# Designing a minibinder against a Jiangella DUF1579 protein

The binder covers a surface of the Jiangella DUF1579 domain-containing protein where tryptophan-rich strands meet loops bearing acidic residues, arginines and a proline-glycine-tyrosine stretch. It is a helical miniprotein of 94 residues, and its third helix lies across this site.

Target sequence: MSDADFDFLFGRWDVRNRWPPDLDDDTSWVEFPTTCQAGPILGGLGNVDAFSFAGLPGYAPWEAATVRLYDPVADLWRIFWTTSRRPGDFDSPMEGRFEDGVGVFYGSEERDGRAARVRFVWTHTPGTARWEQSYQFDEEAPWKTDWIMDFRPAATKG

Starting binder: MNRELIDVIQEQMDYLNSVNAEDAMDGEPIRSRYDEQQAAIRGHRAYRLLRRQKRMAETGDDRDRARFERMIARIEELGFRRMARRVRDAYLAS

All structures and binding effects here are computed estimates that only experiments could confirm. Each design mutates the parent sequence, meaning the best binder so far, and is compared with it.

## Y47R

What happens when Y47 in helix 3 becomes arginine? The modelled interaction gets much weaker, so the parent stays. The tyrosine ring rests against the target's P57 and G58, whereas the mutant cannot be placed reliably. A flexible, charged side chain is probably a poor substitute for a flat ring on this uncharged stretch of loop.

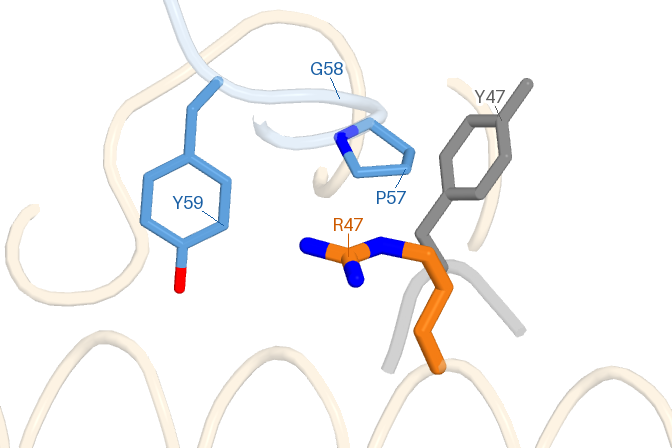
Y47R beside target P57, G58 and Y59, with the old side chain gray, the new one orange and target residues blue. Here and below, any dashes link polar atoms that lie close in one sampled model; the text goes by what most predictions agree on, which may be fewer bonds.

## R31Y, Q37N and Q38R

How does the binder respond to R31Y in the loop before helix 3, with Q37N and Q38R in the helix? Its modelled interaction weakens, and the mutations are dropped. Y31 loses the backbone hydrogen bond to target R86. N37 lies against target W19 and W147 but no longer bonds to the D146 backbone, perhaps because it is shorter than glutamine. New salt bridges, including one from R38 to target D112, apparently do not compensate.

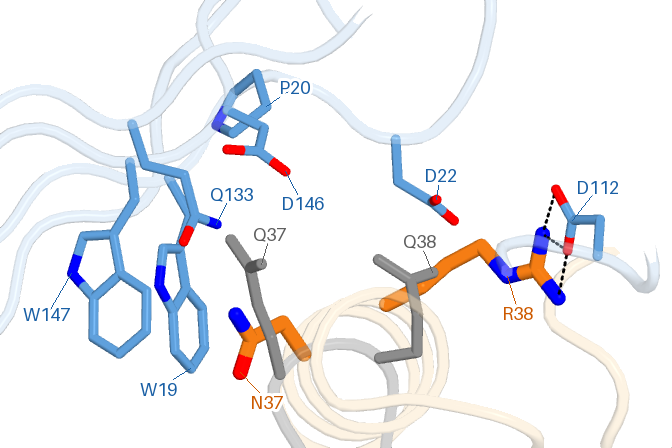
Q37N and Q38R, with target residues including W19, D112, D146 and W147.

## R33S and A40E

What follows from R33S and A40E, both in helix 3? The modelled interaction is far weaker, with no dependable binding arrangement, and the parent is kept. Binder R33 lies against the target's W81, F120 and W147, forms salt bridges with D91 and E109, and hydrogen-bonds to Q133. Serine has neither the reach nor the charge for this. A40E meanwhile puts a carboxylate where a methyl group meets target W19 and Y59. Either change could be responsible.

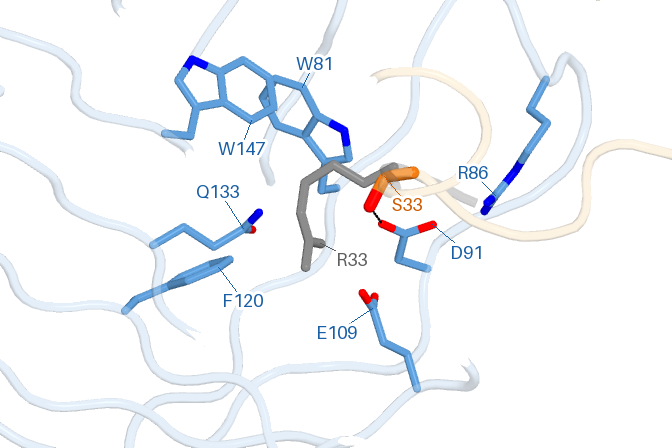
R33S amid target W81, D91, E109, F120, Q133 and W147.

## L16F, Y34F and Q37D

How does L16F in helix 1 fare alongside Y34F and Q37D? A much weaker modelled interaction rules the set out, and the binder's position becomes uncertain. Phenylalanine adds bulk where L16 meets target G58, and F34 lacks the hydroxyl for a hydrogen bond to target D112. D37 would bring negative charge near target D146, where glutamine bonds to the backbone. The effects cannot be separated.

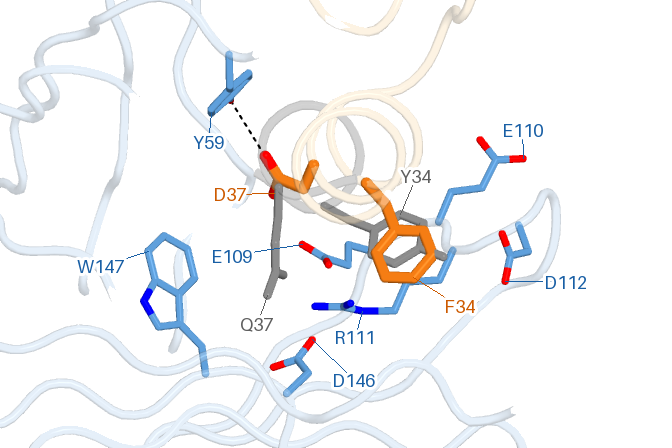
Y34F and Q37D, with target residues including R111, D112, D146 and W147.

## R33M, E36D and Q37L

What do R33M, E36D and Q37L do together in helix 3? They greatly weaken the modelled interaction, leaving no trustworthy pose, and are discarded. Methionine keeps much of R33's length but cannot form salt bridges. Binder E36 lies against target Y59 and W62, hydrogen-bonds to Y59 and pairs with R85, and aspartate may be too short to do the same. Leucine removes Q37's hydrogen-bonding amide.

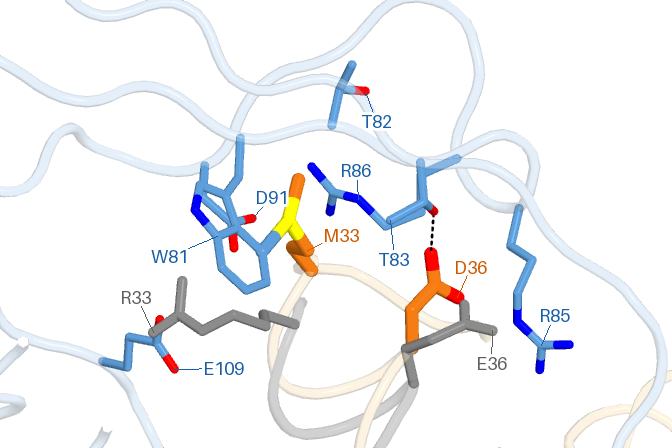
R33M and E36D near target W81, T83, R85, D91 and E109.

## R33K and Y34F

What is the effect of R33K paired with Y34F? The modelled interaction gets weaker, so the parent stands. K33 still reaches the target's W81 and D91 but loses E109, Q133, F120 and W147. Lysine's amine seems unable to link as many partners as arginine's broad guanidinium group. F34 stays against target R111 without bonding to D112, and binder E36 loses hold of target Y59, so the cost may be shared.

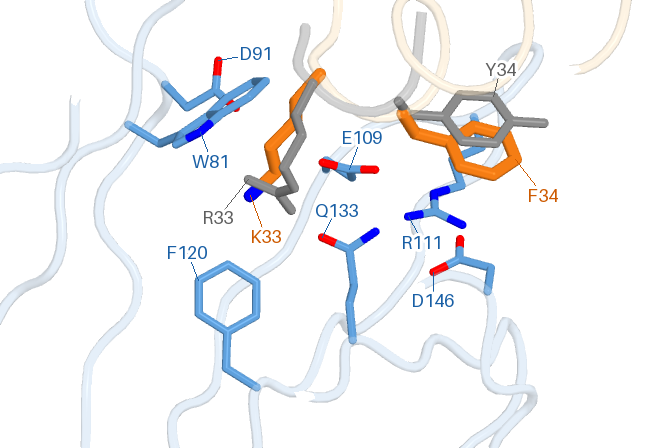
R33K and Y34F, with target residues including W81, D91, E109, R111 and Q133.

## I41M, H44L and Y47F

Where do I41M, H44L and Y47F in helix 3 leave the binder? The modelled interaction is about the same, and the parent is retained. M41 still meets target W19. L44 gives up a hydrogen bond to the target's P57 backbone, but keeps V30, L56 and P57 as neighbours and adds W19. F47 covers target P57 and G58 as tyrosine does. Set beside Y47R, this suggests that the ring matters more than its hydroxyl.

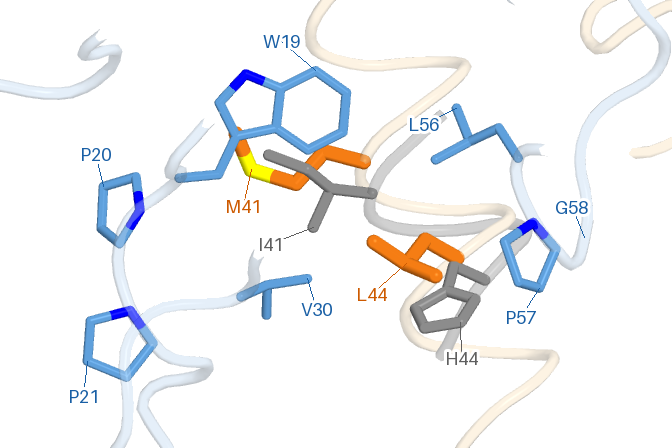
H44L and I41M among target W19, V30, L56, P57 and G58.

## G43S

What happens when G43 in helix 3 becomes serine? The modelled interaction gets stronger, and this design becomes the parent. Glycine only grazes target P57 and G58, whereas serine sits against Y59. Binder Q37 also gains a hydrogen bond to target Q133. The small side chain plausibly fills a gap, and replacing glycine may steady the helix.

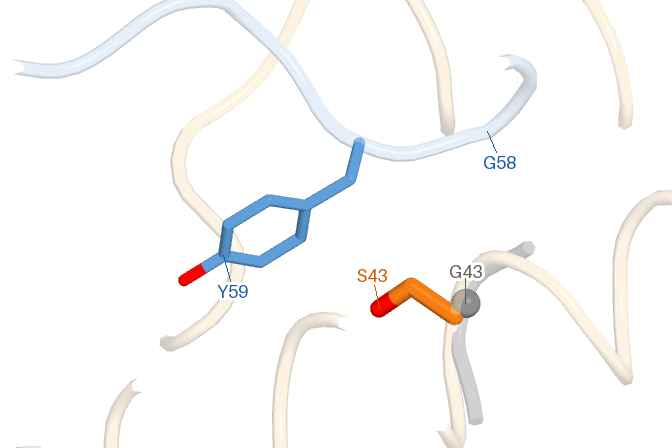
G43S next to target G58 and Y59.

## L16A and S32P

How do L16A and the loop mutation S32P affect the new parent? They make the modelled interaction much weaker, with no settled placement, and are not kept. Alanine trims away most of the side chain that meets target G58. S32 only skims target W81, R86 and D91, but proline restricts the backbone and could displace the neighbouring binder R33.

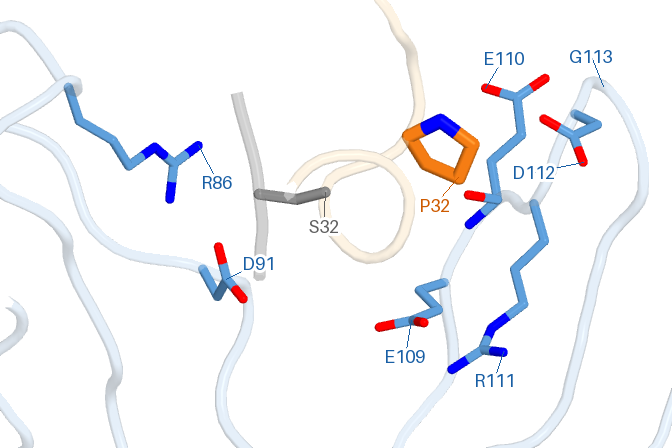
S32P laid onto the parent's pose, with target residues including R86, D91 and E109.

## Q37L, A40E and R45Y

What comes of combining Q37L, A40E and R45Y in helix 3? The modelled interaction weakens sharply, no credible pose emerges, and the parent stays. L37 cannot make glutamine's hydrogen bonds to target Q133 and D146, while Y45 cannot keep arginine's salt bridge with target D22. E40 again introduces bulk and charge beside the target's W19 and Y59 rings, though its own effect remains untested.

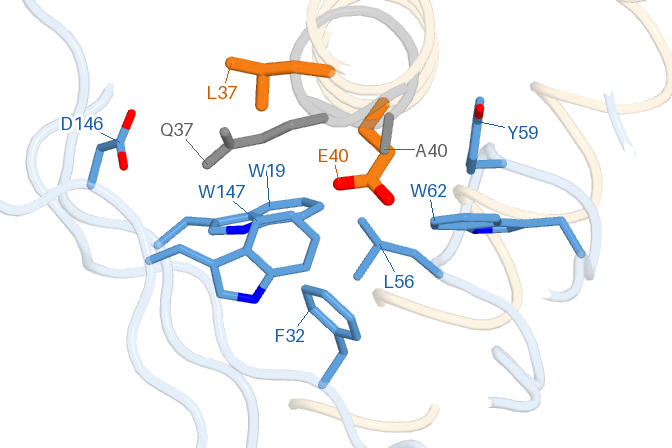
Q37L and A40E laid onto the parent's pose, near target W19, Y59, D146 and W147.

## N17A and I41Q

What results from N17A in helix 1 with I41Q in helix 3? The modelled interaction strengthens, and both pass into the parent sequence. A17 gives up the hydrogen bond to the target's G58 backbone, and binder S43 now makes one there. Q41 lies against target W19, as isoleucine does. This exchange does not clearly explain the gain, and neither mutation can be credited alone.

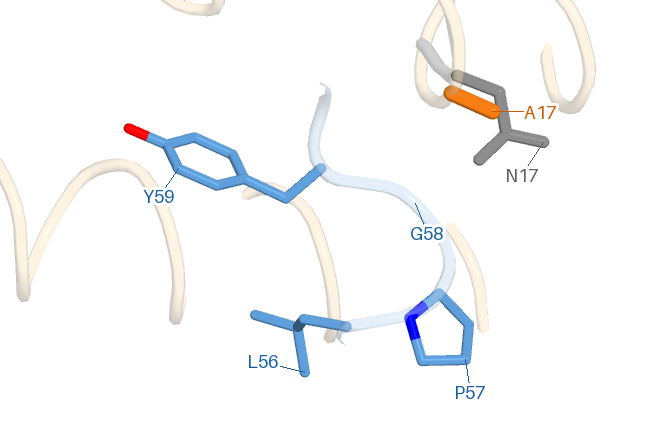
N17A beside target L56, P57, G58 and Y59.

## R33D

What does R33D do on its own? It leaves a far weaker modelled interaction and no reliable pose, so arginine stays. R33 pairs with target D91 and E109, despite the like charge of target R111 nearby. Aspartate would probably be repelled by both acids, and is too short to lie along W81 and F120 in the same way. Here the loss can be traced to position 33 alone.

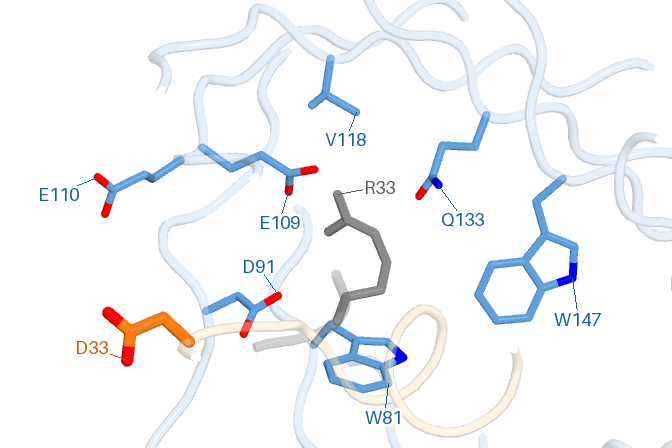
R33D laid onto the parent's pose, with target residues including W81, D91, E109 and Q133.

## A17V, S18F and E36K

How does the binder fare with A17V and S18F in helix 1, plus E36K? The modelled interaction gets much weaker, its geometry is unresolved, and the parent is unchanged. Binder E36 forms a salt bridge with target R85 and hydrogen bonds with Y59 and T83, so lysine would put positive charge against positive charge. That is a likely cause, although added bulk at 17 and 18, both near target A60, may contribute.

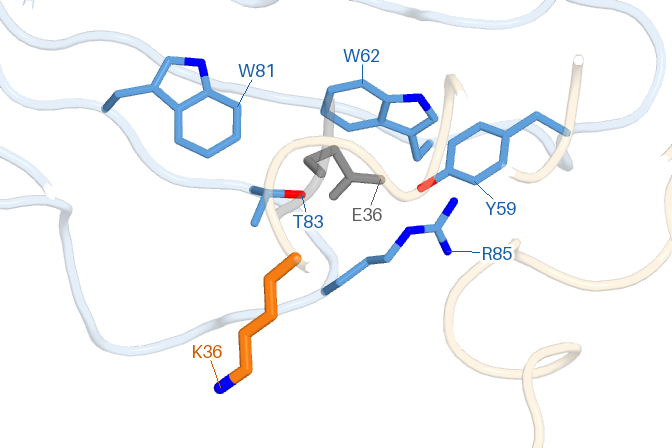
E36K laid onto the parent's pose, among target Y59, W62, W81, T83 and R85.

## L16I and Q37L

What happens with L16I and Q37L together? The modelled interaction is much weaker, and neither is carried forward. I16 makes only glancing contact with target G58. L37 stays against target W147 but loses W19 and the hydrogen bonds to Q133 and D146. Binder S43 also loses its bond to target G58, and new contacts from binder R42 and R45 do not make up the difference. Position 37 appears to need a polar tip despite its aromatic neighbours, though L16I may share the blame.

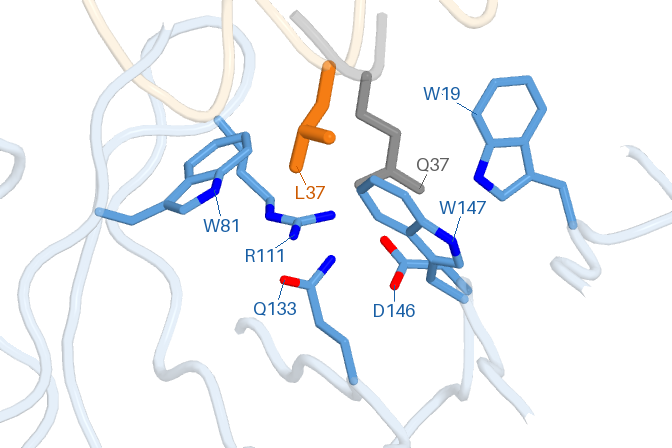
Q37L, with target residues including W19, Q133, D146 and W147.

## A21M, S32A and R33D

What is the result of A21M in helix 2 with S32A and R33D? Here the modelled interaction becomes far weaker, without a convincing pose, and the parent remains. Methionine could crowd target Y59, which A21 touches, while S32 has little contact to lose. R33D is highly damaging alone, so this design says little about the other mutations.

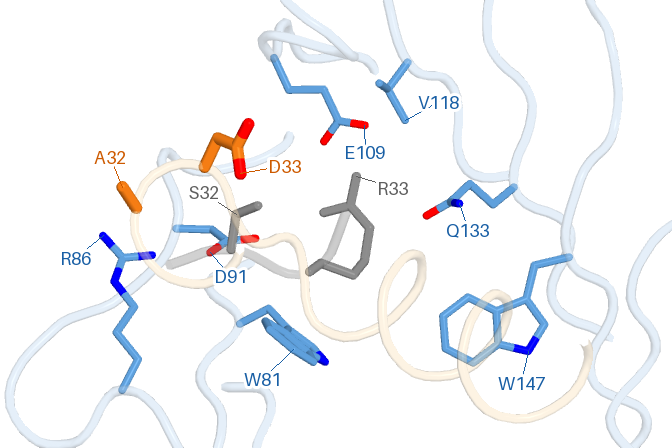
R33D and S32A laid onto the parent's pose, near target W81, R86, D91 and E109.

## A17N, M71K and R74I

What does A17N do together with M71K and R74I in helix 4? The modelled interaction gets stronger, and all three are kept. The restored N17 bonds to the target's G58 backbone again, while binder S43 lets go of it. Neither K71 nor I74 contacts the target consistently, and R74's contact with target D24 is gone.

Helix 3 meanwhile engages the target's acidic loop differently. Binder R45 trades its salt bridge with D22 for a bond to that residue's backbone, L49 meets L23, and R52 pairs with D26. The helix 4 mutations may permit this shift, but their individual roles are unresolved.

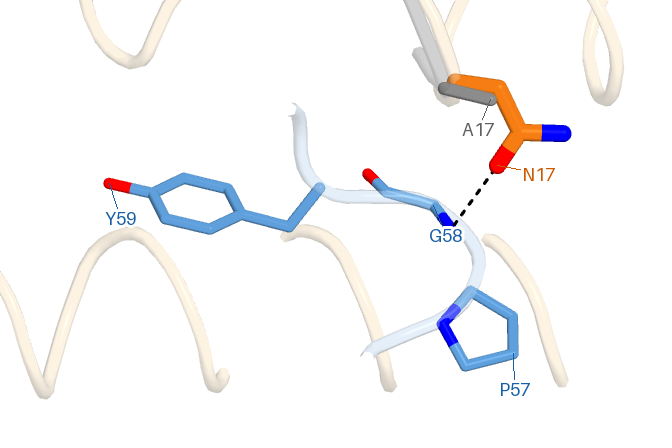
A17N beside target P57, G58 and Y59.

## The resulting binder

This last design is the best overall, with a modelled interaction far stronger than the starting binder's and a confidently predicted interface. It differs from the start by I41Q, G43S, M71K and R74I.

Final binder: MNRELIDVIQEQMDYLNSVNAEDAMDGEPIRSRYDEQQAAQRSHRAYRLLRRQKRMAETGDDRDRARFERKIAIIEELGFRRMARRVRDAYLAS

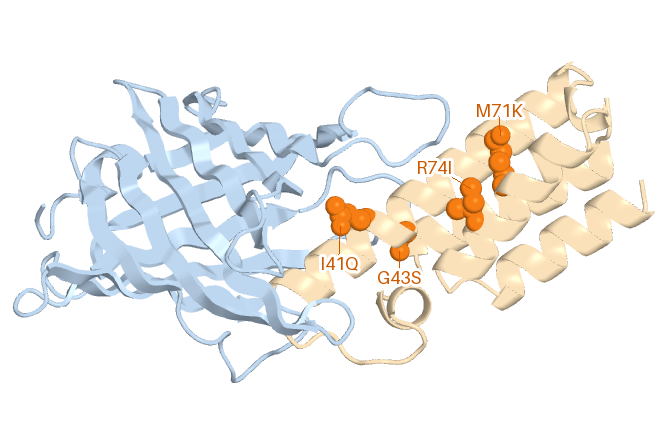
The whole final complex, with the target pale blue, the binder pale orange and side chains that differ from the start as orange spheres.

## What this target wants from a binder

The predictions favor an interface built on helix 3. Arginine at binder position 33 spans the target's aromatic residues and the acids D91 and E109. Glutamate at 36 pairs with target R85, glutamine at 37 bonds to Q133 and D146, and tyrosine at 34 reaches D112. Of these, only position 33 is tested in isolation.

Around target P57, G58 and Y59, the models favor leucine at 16, alanine at 40, serine over glycine at 43 and an aromatic ring at 47. Positions 41 and 44 appear more tolerant. Arginines at binder positions 45, 48, 52 and 70 complement the target's acidic loop from D22 to D26.

The clearest things to avoid are aspartate at 33 and arginine at 47. On evidence from combined mutations, the predictions also disfavor other replacements of R33, shortening or reversing the charge of E36, shortening Q37 or making it nonpolar, and placing glutamate at 40.